The target was a bacterial YdhG-like domain-containing protein.

Target sequence: MTLKTRPSDASVADFLAAVEHPTRRADALVLLALFERITGEAAVLWGETIVGFGGYDYQRQGETLQWMQTGFSPRKQNLSIYVMNGFSDYTAQLAKLGKHKTSVSCLYINKLADVDLTVLEAILADSWAKMRAGQRIC

Starting minibinder sequence: EDFLEELEDFFDKSGVEFMAETKTVEIDGKEEEVFHVMLNAEGQYLVMPLFKEDLDDEYKELLQMIANGEKLSAPDLMKLRILLIKYFQ

Predicted starting complex, target first:
Amino acid sequence: MTLKTRPSDASVADFLAAVEHPTRRADALVLLALFERITGEAAVLWGETIVGFGGYDYQRQGETLQWMQTGFSPRKQNLSIYVMNGFSDYTAQLAKLGKHKTSVSCLYINKLADVDLTVLEAILADSWAKMRAGQRIC
Amino acid sequence: EDFLEELEDFFDKSGVEFMAETKTVEIDGKEEEVFHVMLNAEGQYLVMPLFKEDLDDEYKELLQMIANGEKLSAPDLMKLRILLIKYFQ
């Protein structure tokens, strides 16, 4: 019997301490503190590698399911940051952010030294407020 | 493994789209049911078979929805990424 995807009881601190790449590990700890400050929420591990904050309900085929409102993952090649309301509101901020890539809901940064943390924090704080108001792209 | 690394690198691309179809294949004289899953991003494709007997019910539900032409929500796309990575570990 396999359970539906849900937040893990595993320790976020233990997960982050085990990140092998020293710069990515240090940057992930900075992101953890940043997200905790912005959200006021305790971090929760989703799957094996996604550090998530907050939660909301959504529907799949009439079943109510849960997902995180925002989060990040220290990946092998980058830091993935999840901006679940998308990036259409952040064109100006992204132009000033520094080196990055985006997809529909993912911001990819190689290391935090490549970006302006004040600009990043502004994007994340605005996204958090909008996600709390229910303005997501799903 | 090299495929798991390739899969993870693919998910770092922008605009990843999922497509799936169900097929029956013969391996060692036995018929096996699979999902043929294709990822499409930035003009590149990655194709993989997922054996149905190896998938839990949520994985099968998400892949069947894609195979039926249904659009997955953003959280379901994220969950499917988790499932694919886990499958190939």

Every structure and every verdict on binding below came from computational prediction, and none was measured.

The first round made the binder replacements Glu8Met/Arg81Val/Gln89Lys, and the predicted consequence for complex formation was a large loss. Glu8 had grazed the target's Arg75, Arg81 had lain near that same positive charge, and Gln89 had hydrogen-bonded to the target's Glu48. The variant could not be placed reliably, so any relief of repulsion was evidently insufficient. The starting sequence remained the working design.

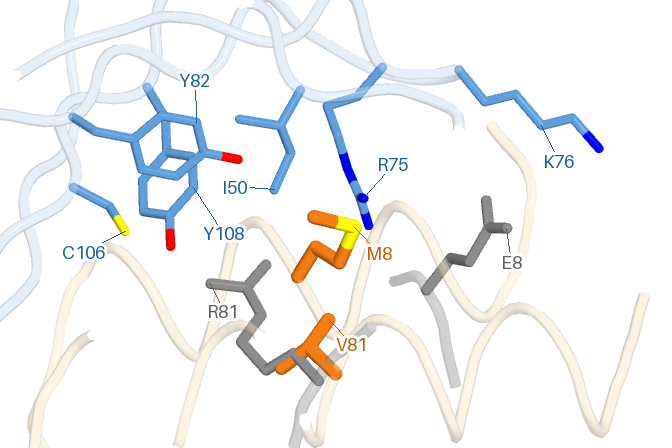
Glu8Met/Arg81Val is overlaid on the earlier pose near the target's Arg75, Tyr82 and Tyr108, with old side chains gray, new ones orange and target residues blue. Dashes in these pictures mark polar contacts in a single prediction; the discussion ignores those that don't recur across predictions.

Within the binder, Glu70Lys decreased the predicted affinity. Glu70, in a loop, had hydrogen-bonded to the target's Gln61, and with lysine there the binding mode became uncertain. A carboxylate can accept a hydrogen bond from a glutamine amide, whereas a lysine ammonium group can only donate, which may explain the loss. Glu70 was retained.

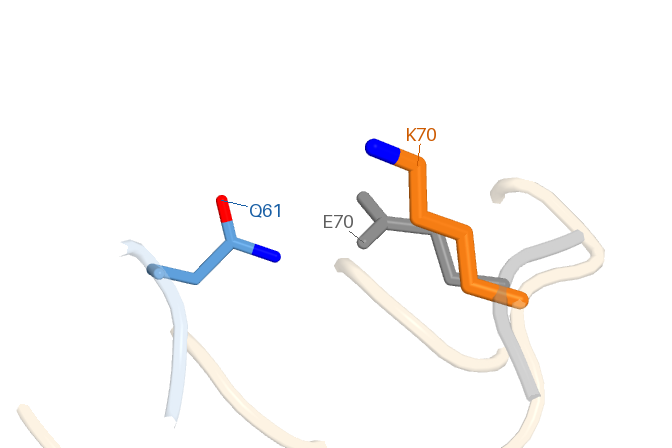
Glu70Lys is overlaid on the earlier pose beside the target's Gln61.

In the presence of Glu58Ala/Asp76Gly, modelled binding appeared greatly diminished. Both binder acids had formed salt bridges with the target's Arg60. Glu58, in helix 2, had also hydrogen-bonded to the target's Thr5, and Asp76, in helix 3, to its Tyr58. Neither alanine nor glycine can supply such side-chain bonds, and glycine tends to loosen helices. No convincing complex emerged, and the pair was discarded.

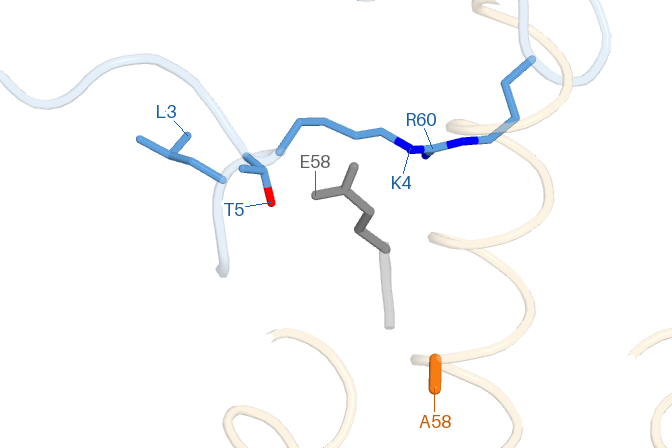
Glu58Ala is overlaid on the earlier pose near the target's Lys4, Thr5 and Arg60.

For Asp12Val/Lys79Ile, predicted binding was higher. In helix 1, Asp12 gave up a salt bridge with the target's Arg75, but valine packed against the target's Tyr108 and the binder's Glu8 took over the bridge. In helix 3, isoleucine kept Lys79's packing against the target's Thr5 and Trp67, while shedding its hydrogen bonds and a positive charge close to the target's Arg60. Better nonpolar contact and less repulsion could each have helped. Both replacements entered the working design.

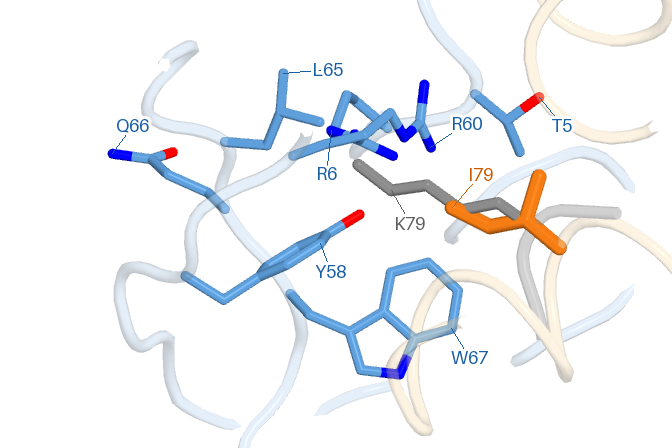
Lys79Ile is shown among the target's Thr5, Tyr58, Arg60 and Trp67.

The computed effect of Leu62Tyr/Pro75Val on complex formation was a large loss. The binder's Leu62 had rested against the target's Arg60, and its Pro75 against the target's Tyr58, Trp67 and Met84. Proline suits both the start of a helix and the face of an aromatic ring, so valine may have fitted less well, although the bulkier tyrosine could equally have been responsible. The variant found no dependable pose and was dropped.

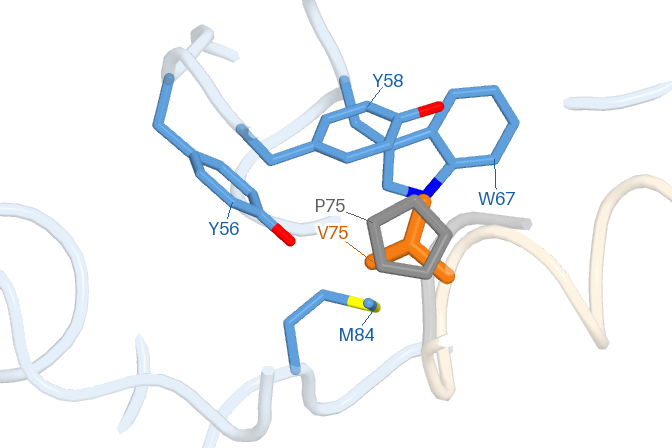
Pro75Val is overlaid on the earlier pose near the target's Tyr58, Trp67 and Met84.

The binder replacement Val16Lys lowered the expected affinity. This loop valine had made no lasting contact with the target. Lysine only brushed the target's Val104, while the binder's Ala74 gained packing against the target's Cys138. These contacts did not explain the decline, and Val16 stayed.

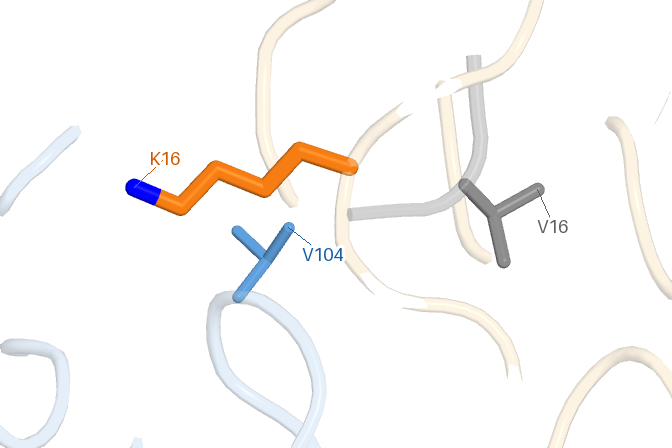
Val16Lys is shown beside the target's Val104.

With Glu8Pro/Leu62Trp/Glu70Ile, predicted binding appeared sharply weakened. The replacements removed the binder side chains that paired with the target's Arg75 and hydrogen-bonded to its Gln61, and put a large ring where leucine had met its Arg60. Proline could also have disrupted helix 1. With no reliable pose, these possible causes could not be separated, and the working design was unchanged.

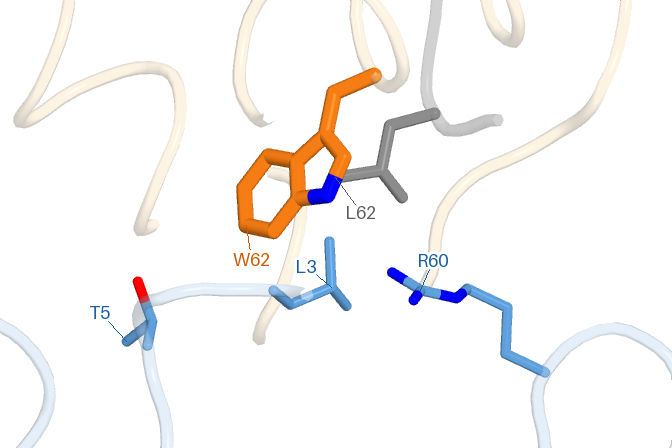
Leu62Trp is shown near the target's Leu3, Thr5 and Arg60.

For Asp76Glu/Met78Tyr/Lys86His, all in the binder's helix 3, computed binding was much lower. Asp76 had engaged the target's Tyr58 and Arg60, Met78 had packed against its Trp67, Tyr82, Met84 and Ser105, and Lys86 had paired with its Glu48. The variant's placement was uncertain. A longer acid may have overshot its partners, or a rigid aromatic ring may have crowded the space that methionine filled. None of the replacements was kept.

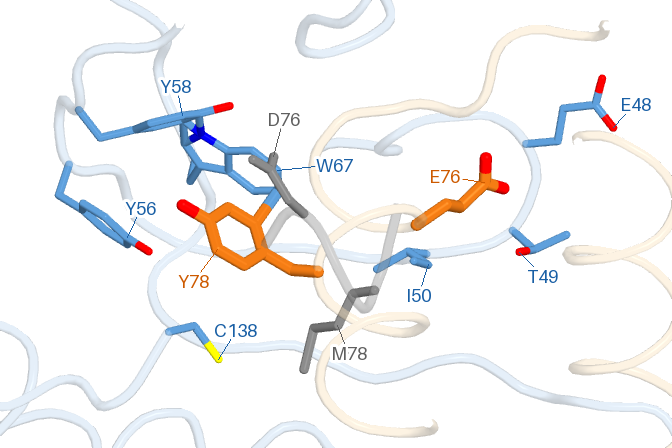
Met78Tyr/Asp76Glu is shown near the target's Ile50, Tyr56, Tyr58 and Trp67.

Glu58Arg alone brought a large predicted loss in complex formation. The binder's glutamate had packed against the target's Lys4, hydrogen-bonded to its Thr5 and formed a salt bridge with its Arg60. Arginine reversed the charge facing this basic patch, probably turning attraction into repulsion, and no credible pose remained. Glu58 was retained.

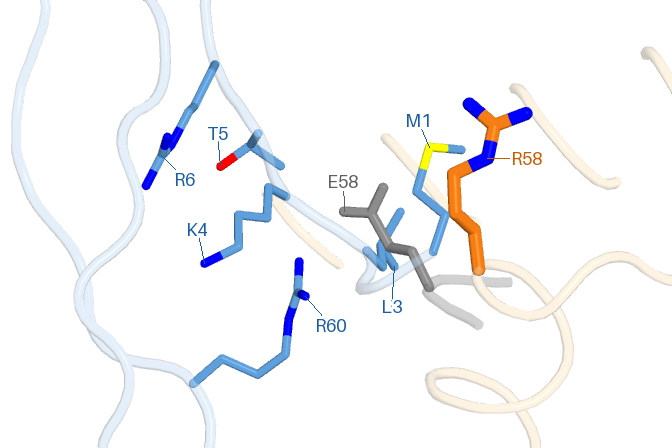
Glu58Arg is shown near the target's Lys4, Thr5, Arg6 and Arg60.

Within the binder, Asp56Ser left the predicted affinity essentially unaltered. Neither residue at this loop position held a steady contact with the target. Some contacts lapsed elsewhere, including that between the binder's Pro75 and the target's Met84, without evident cost. The position seemed tolerant of this exchange, and the working design kept its aspartate.

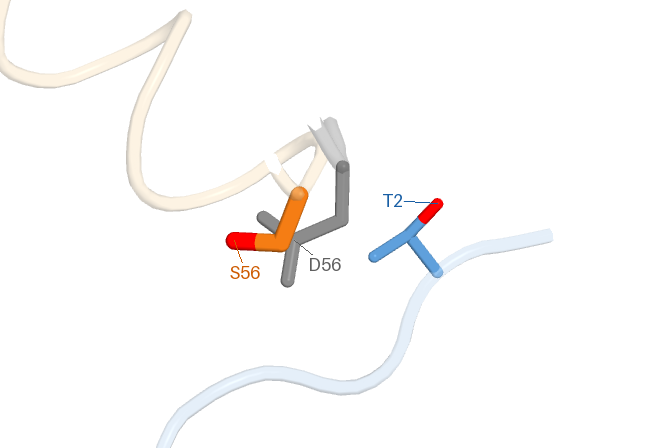
Asp56Ser is shown near the target's Thr2.

In the presence of Glu61Pro, modelled binding appeared diminished. The binder's Glu61 had formed salt bridges with the target's Lys4 and Arg60, despite lying near its Glu63. Proline made no steady contact, and the binder's Glu58 also lost its hold on the target's Arg60. Since proline lacks a backbone NH, distortion of helix 2 may have compounded the loss of charge. The replacement was set aside.

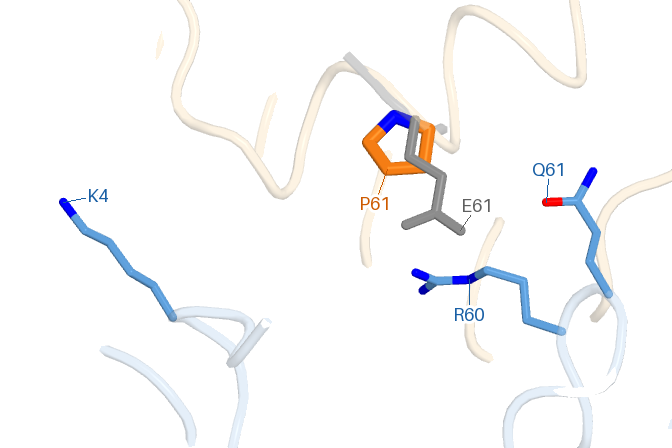
Glu61Pro is shown near the target's Lys4, Arg60 and Gln61.

For Glu5Asn/Pro75Trp, predicted binding was far lower. The binder's Glu5 had only skimmed the target's Gln77, whereas Pro75 had nestled against its Tyr58, Trp67 and Met84. The variant gave no trustworthy pose. Exchanging a compact ring for the largest side chain seemed the likelier cause, although the round did not isolate it. Both original residues stayed.

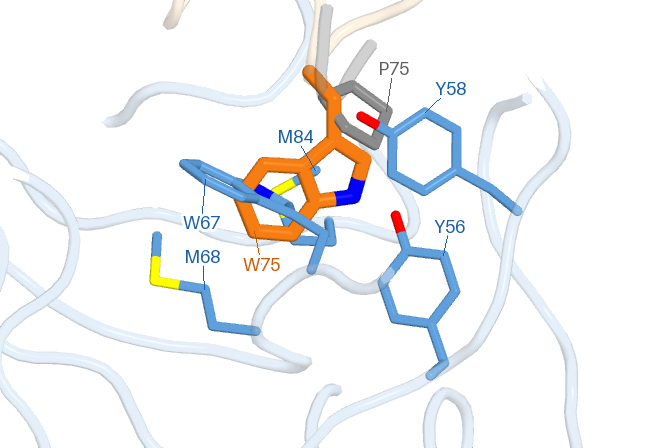
Pro75Trp is overlaid on the earlier pose among the target's Tyr56, Tyr58, Trp67 and Met84.

The modelled consequence of Leu62Lys for complex formation was a large loss, with no well-defined pose. The binder's leucine had packed against the target's Arg60, whose side chain offers nonpolar surface as well as charge. Lysine would have brought a like charge to that spot. Together with the tyrosine and tryptophan variants, this suggested a preference for an uncharged side chain of moderate size, and Leu62 remained.

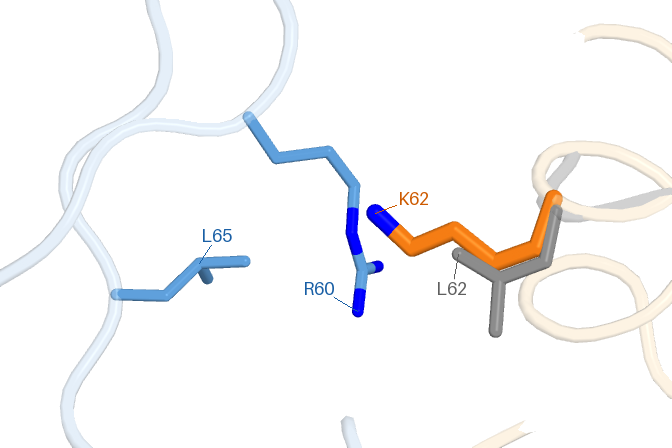
Leu62Lys is overlaid on the earlier pose near the target's Arg60 and Leu65.

The binder replacement Met78Ile increased the predicted affinity. Isoleucine preserved methionine's packing against the target's Trp67, Tyr82 and Met84, and exchanged contact with its Ser105 for Cys106. Elsewhere, the binder's Val12 gained packing against the target's Lys101, while Ile82 lost contact with the target's Ile50. A shorter, branched and less flexible side chain may have fitted this hydrophobic site more snugly. Ile78 joined the working design.

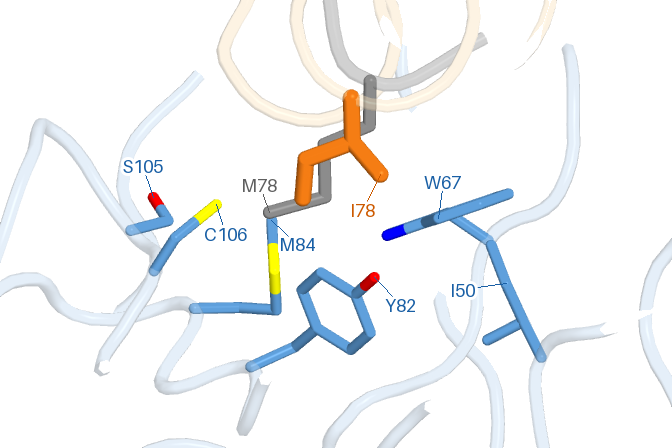
Met78Ile is shown among the target's Trp67, Tyr82, Met84, Ser105 and Cys106.

With Glu5Gln/Glu58Leu/Ile78Leu, computed binding appeared severely reduced, and the complex could not be modelled with confidence. Leucine at binder position 58 could offer neither the salt bridge to the target's Arg60 nor the side-chain hydrogen bonding to its Thr5. That fitted the earlier losses at this position, although altered branching at 78 or removal of the peripheral charge at 5 could have contributed. The variant was discarded.

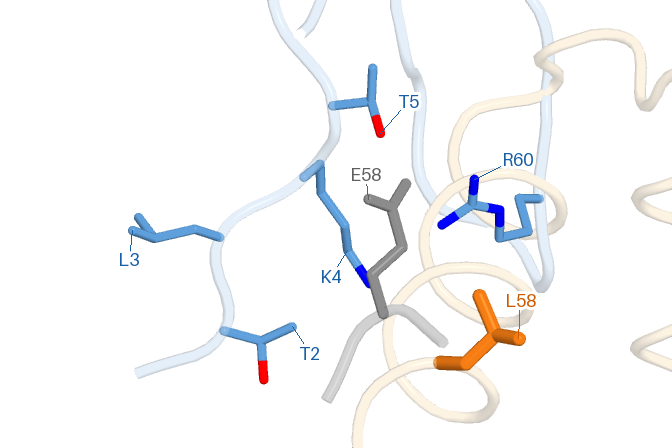
Glu58Leu is overlaid on the earlier pose near the target's Lys4, Thr5 and Arg60.

For Glu5Asp/Ile78Met/Ile79Leu, expected binding was lower. The binder's Asp5 gained a salt bridge with the target's Lys76 and a hydrogen bond to its Gln77. Met78 occupied the same hydrophobic site as isoleucine, and Leu79 still packed against the target's Thr5 and Trp67. The contacts alone gave little reason for a decline, but the return to methionine undid an isolated gain and was a plausible cause. The working design stood.

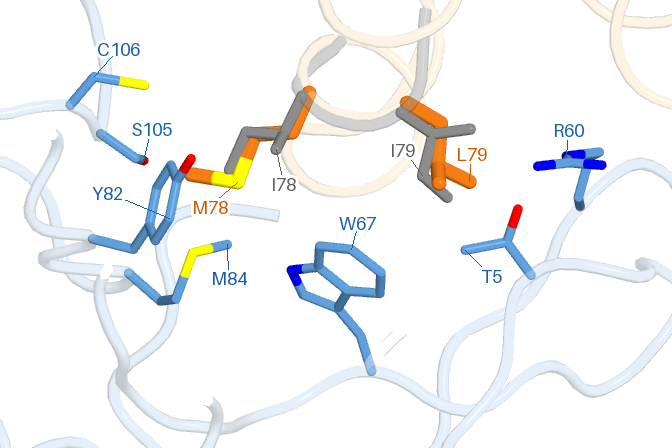
Ile78Met/Ile79Leu is shown near the target's Thr5, Trp67, Tyr82 and Met84.

The predicted result of Phe11Lys for complex formation was a loss. Phe11, in the binder's helix 1, had made only glancing contact with the target's Tyr108, and lysine made no steady contact at all. So small a change at the interface hardly accounted for the outcome, and the aromatic ring may instead have supported the binder's own fold. Phe11 was kept.

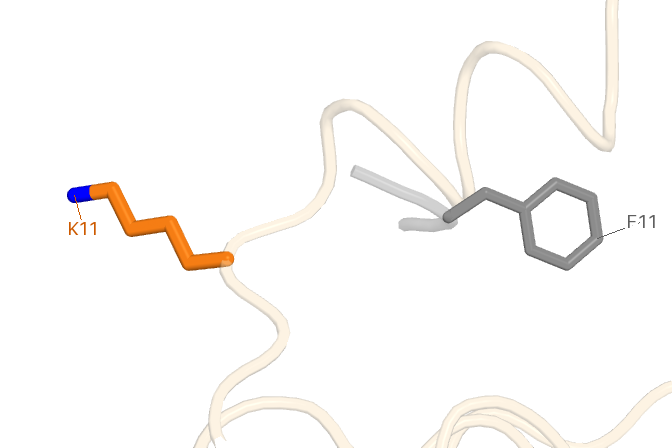
Phe11Lys is shown with the old binder overlaid on the new pose and no target residue close enough to draw.

Within the binder, Glu5Asp/Ile79His/Lys86Glu raised the predicted affinity. Asp5 again engaged the target's Lys76 and Gln77. His79 kept the packing against the target's Thr5 and Trp67 and added a hydrogen bond to its Tyr58, as lysine once had, but with a ring that is usually uncharged. The binder's Tyr59 also gained contact with the target's Thr2.

There were apparent costs: Glu86 turned a salt bridge with the target's Glu48 into a like-charge approach, and the binder's Glu58 lost its contacts with the target's Thr5. The new bonds may have outweighed these, but no replacement could be credited alone. All three were carried forward.

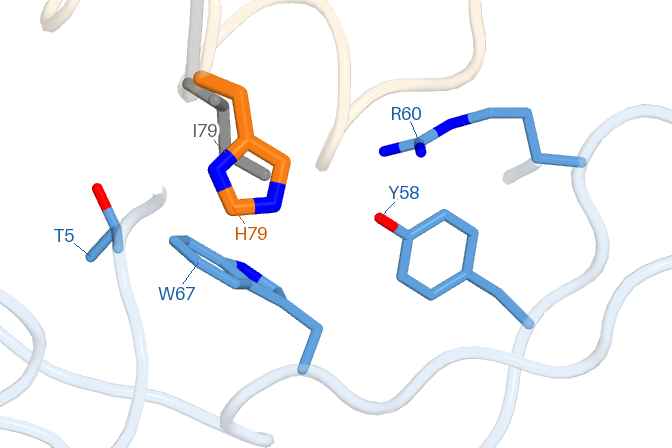
Ile79His is shown among the target's Thr5, Tyr58, Arg60 and Trp67.

In the presence of Phe11Lys/Val12Gln/Lys13Tyr, modelled binding appeared diminished. Gln12 kept valine's contact with the target's Lys101 but lost the packing against its Tyr108, and Lys11 and Tyr13 barely reached the target. The binder's Asp5 and Glu8 also lost their bonds to the target's Arg75, Lys76 and Gln77, suggesting that helix 1 sat less well. Phe11Lys had already been unfavorable alone, so the contributions of the others were unclear. The variant was not adopted.

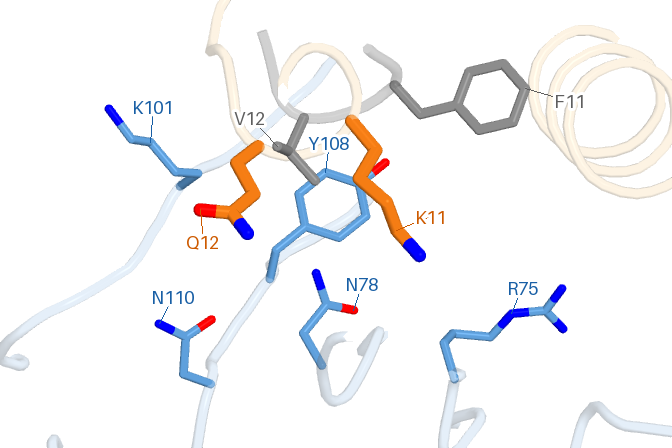
Val12Gln/Phe11Lys is shown near the target's Arg75, Asn78, Lys101 and Tyr108.

The best design overall therefore carried Glu5Asp/Asp12Val/Met78Ile/Lys79His/Lys86Glu. It was predicted to bind far better than the starting design, with a confidently modelled interface.

Final sequence: EDFLDELEDFFVKSGVEFMAETKTVEIDGKEEEVFHVMLNAEGQYLVMPLFKEDLDDEYKELLQMIANGEKLSAPDLIHLRILLIEYFQ

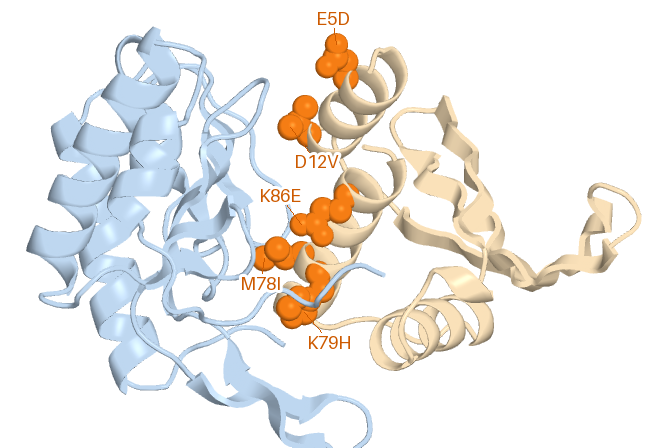
The whole final complex is shown with the target pale blue, the binder pale orange and the side chains that differ from the start as orange spheres.

The predictions favored a binder that covered the target's Tyr58, Trp67, Tyr82 and Met84 with compact side chains from helix 3. Isoleucine at binder position 78 had the clearest support, being the only improvement made in isolation. Pro75 belonged to every improved design, and histidine at 79 combined packing with a hydrogen bond, although it was never tested alone. Variants with large aromatic residues at 75 or 78 fared badly.

Around the target's Arg60, the predictions favored acids at binder positions 58 and 76, leucine at 62, and retention of Glu61 and Glu70. Glu58 seemed to matter more for its charge than for its hydrogen bonds, which the best design did without. Along helix 1, the favored arrangement placed Asp5 and Glu8 against the target's Lys76 and Arg75, and the small nonpolar Val12 against its Tyr108, with Phe11 preserved. Glu86 was accommodated beside the target's Glu48 but was never shown to help.

The predictions argued most clearly against positive charge at binder positions 58 and 62, and also against lysine at 11, 16 and 70 and proline at 61 in helix 2.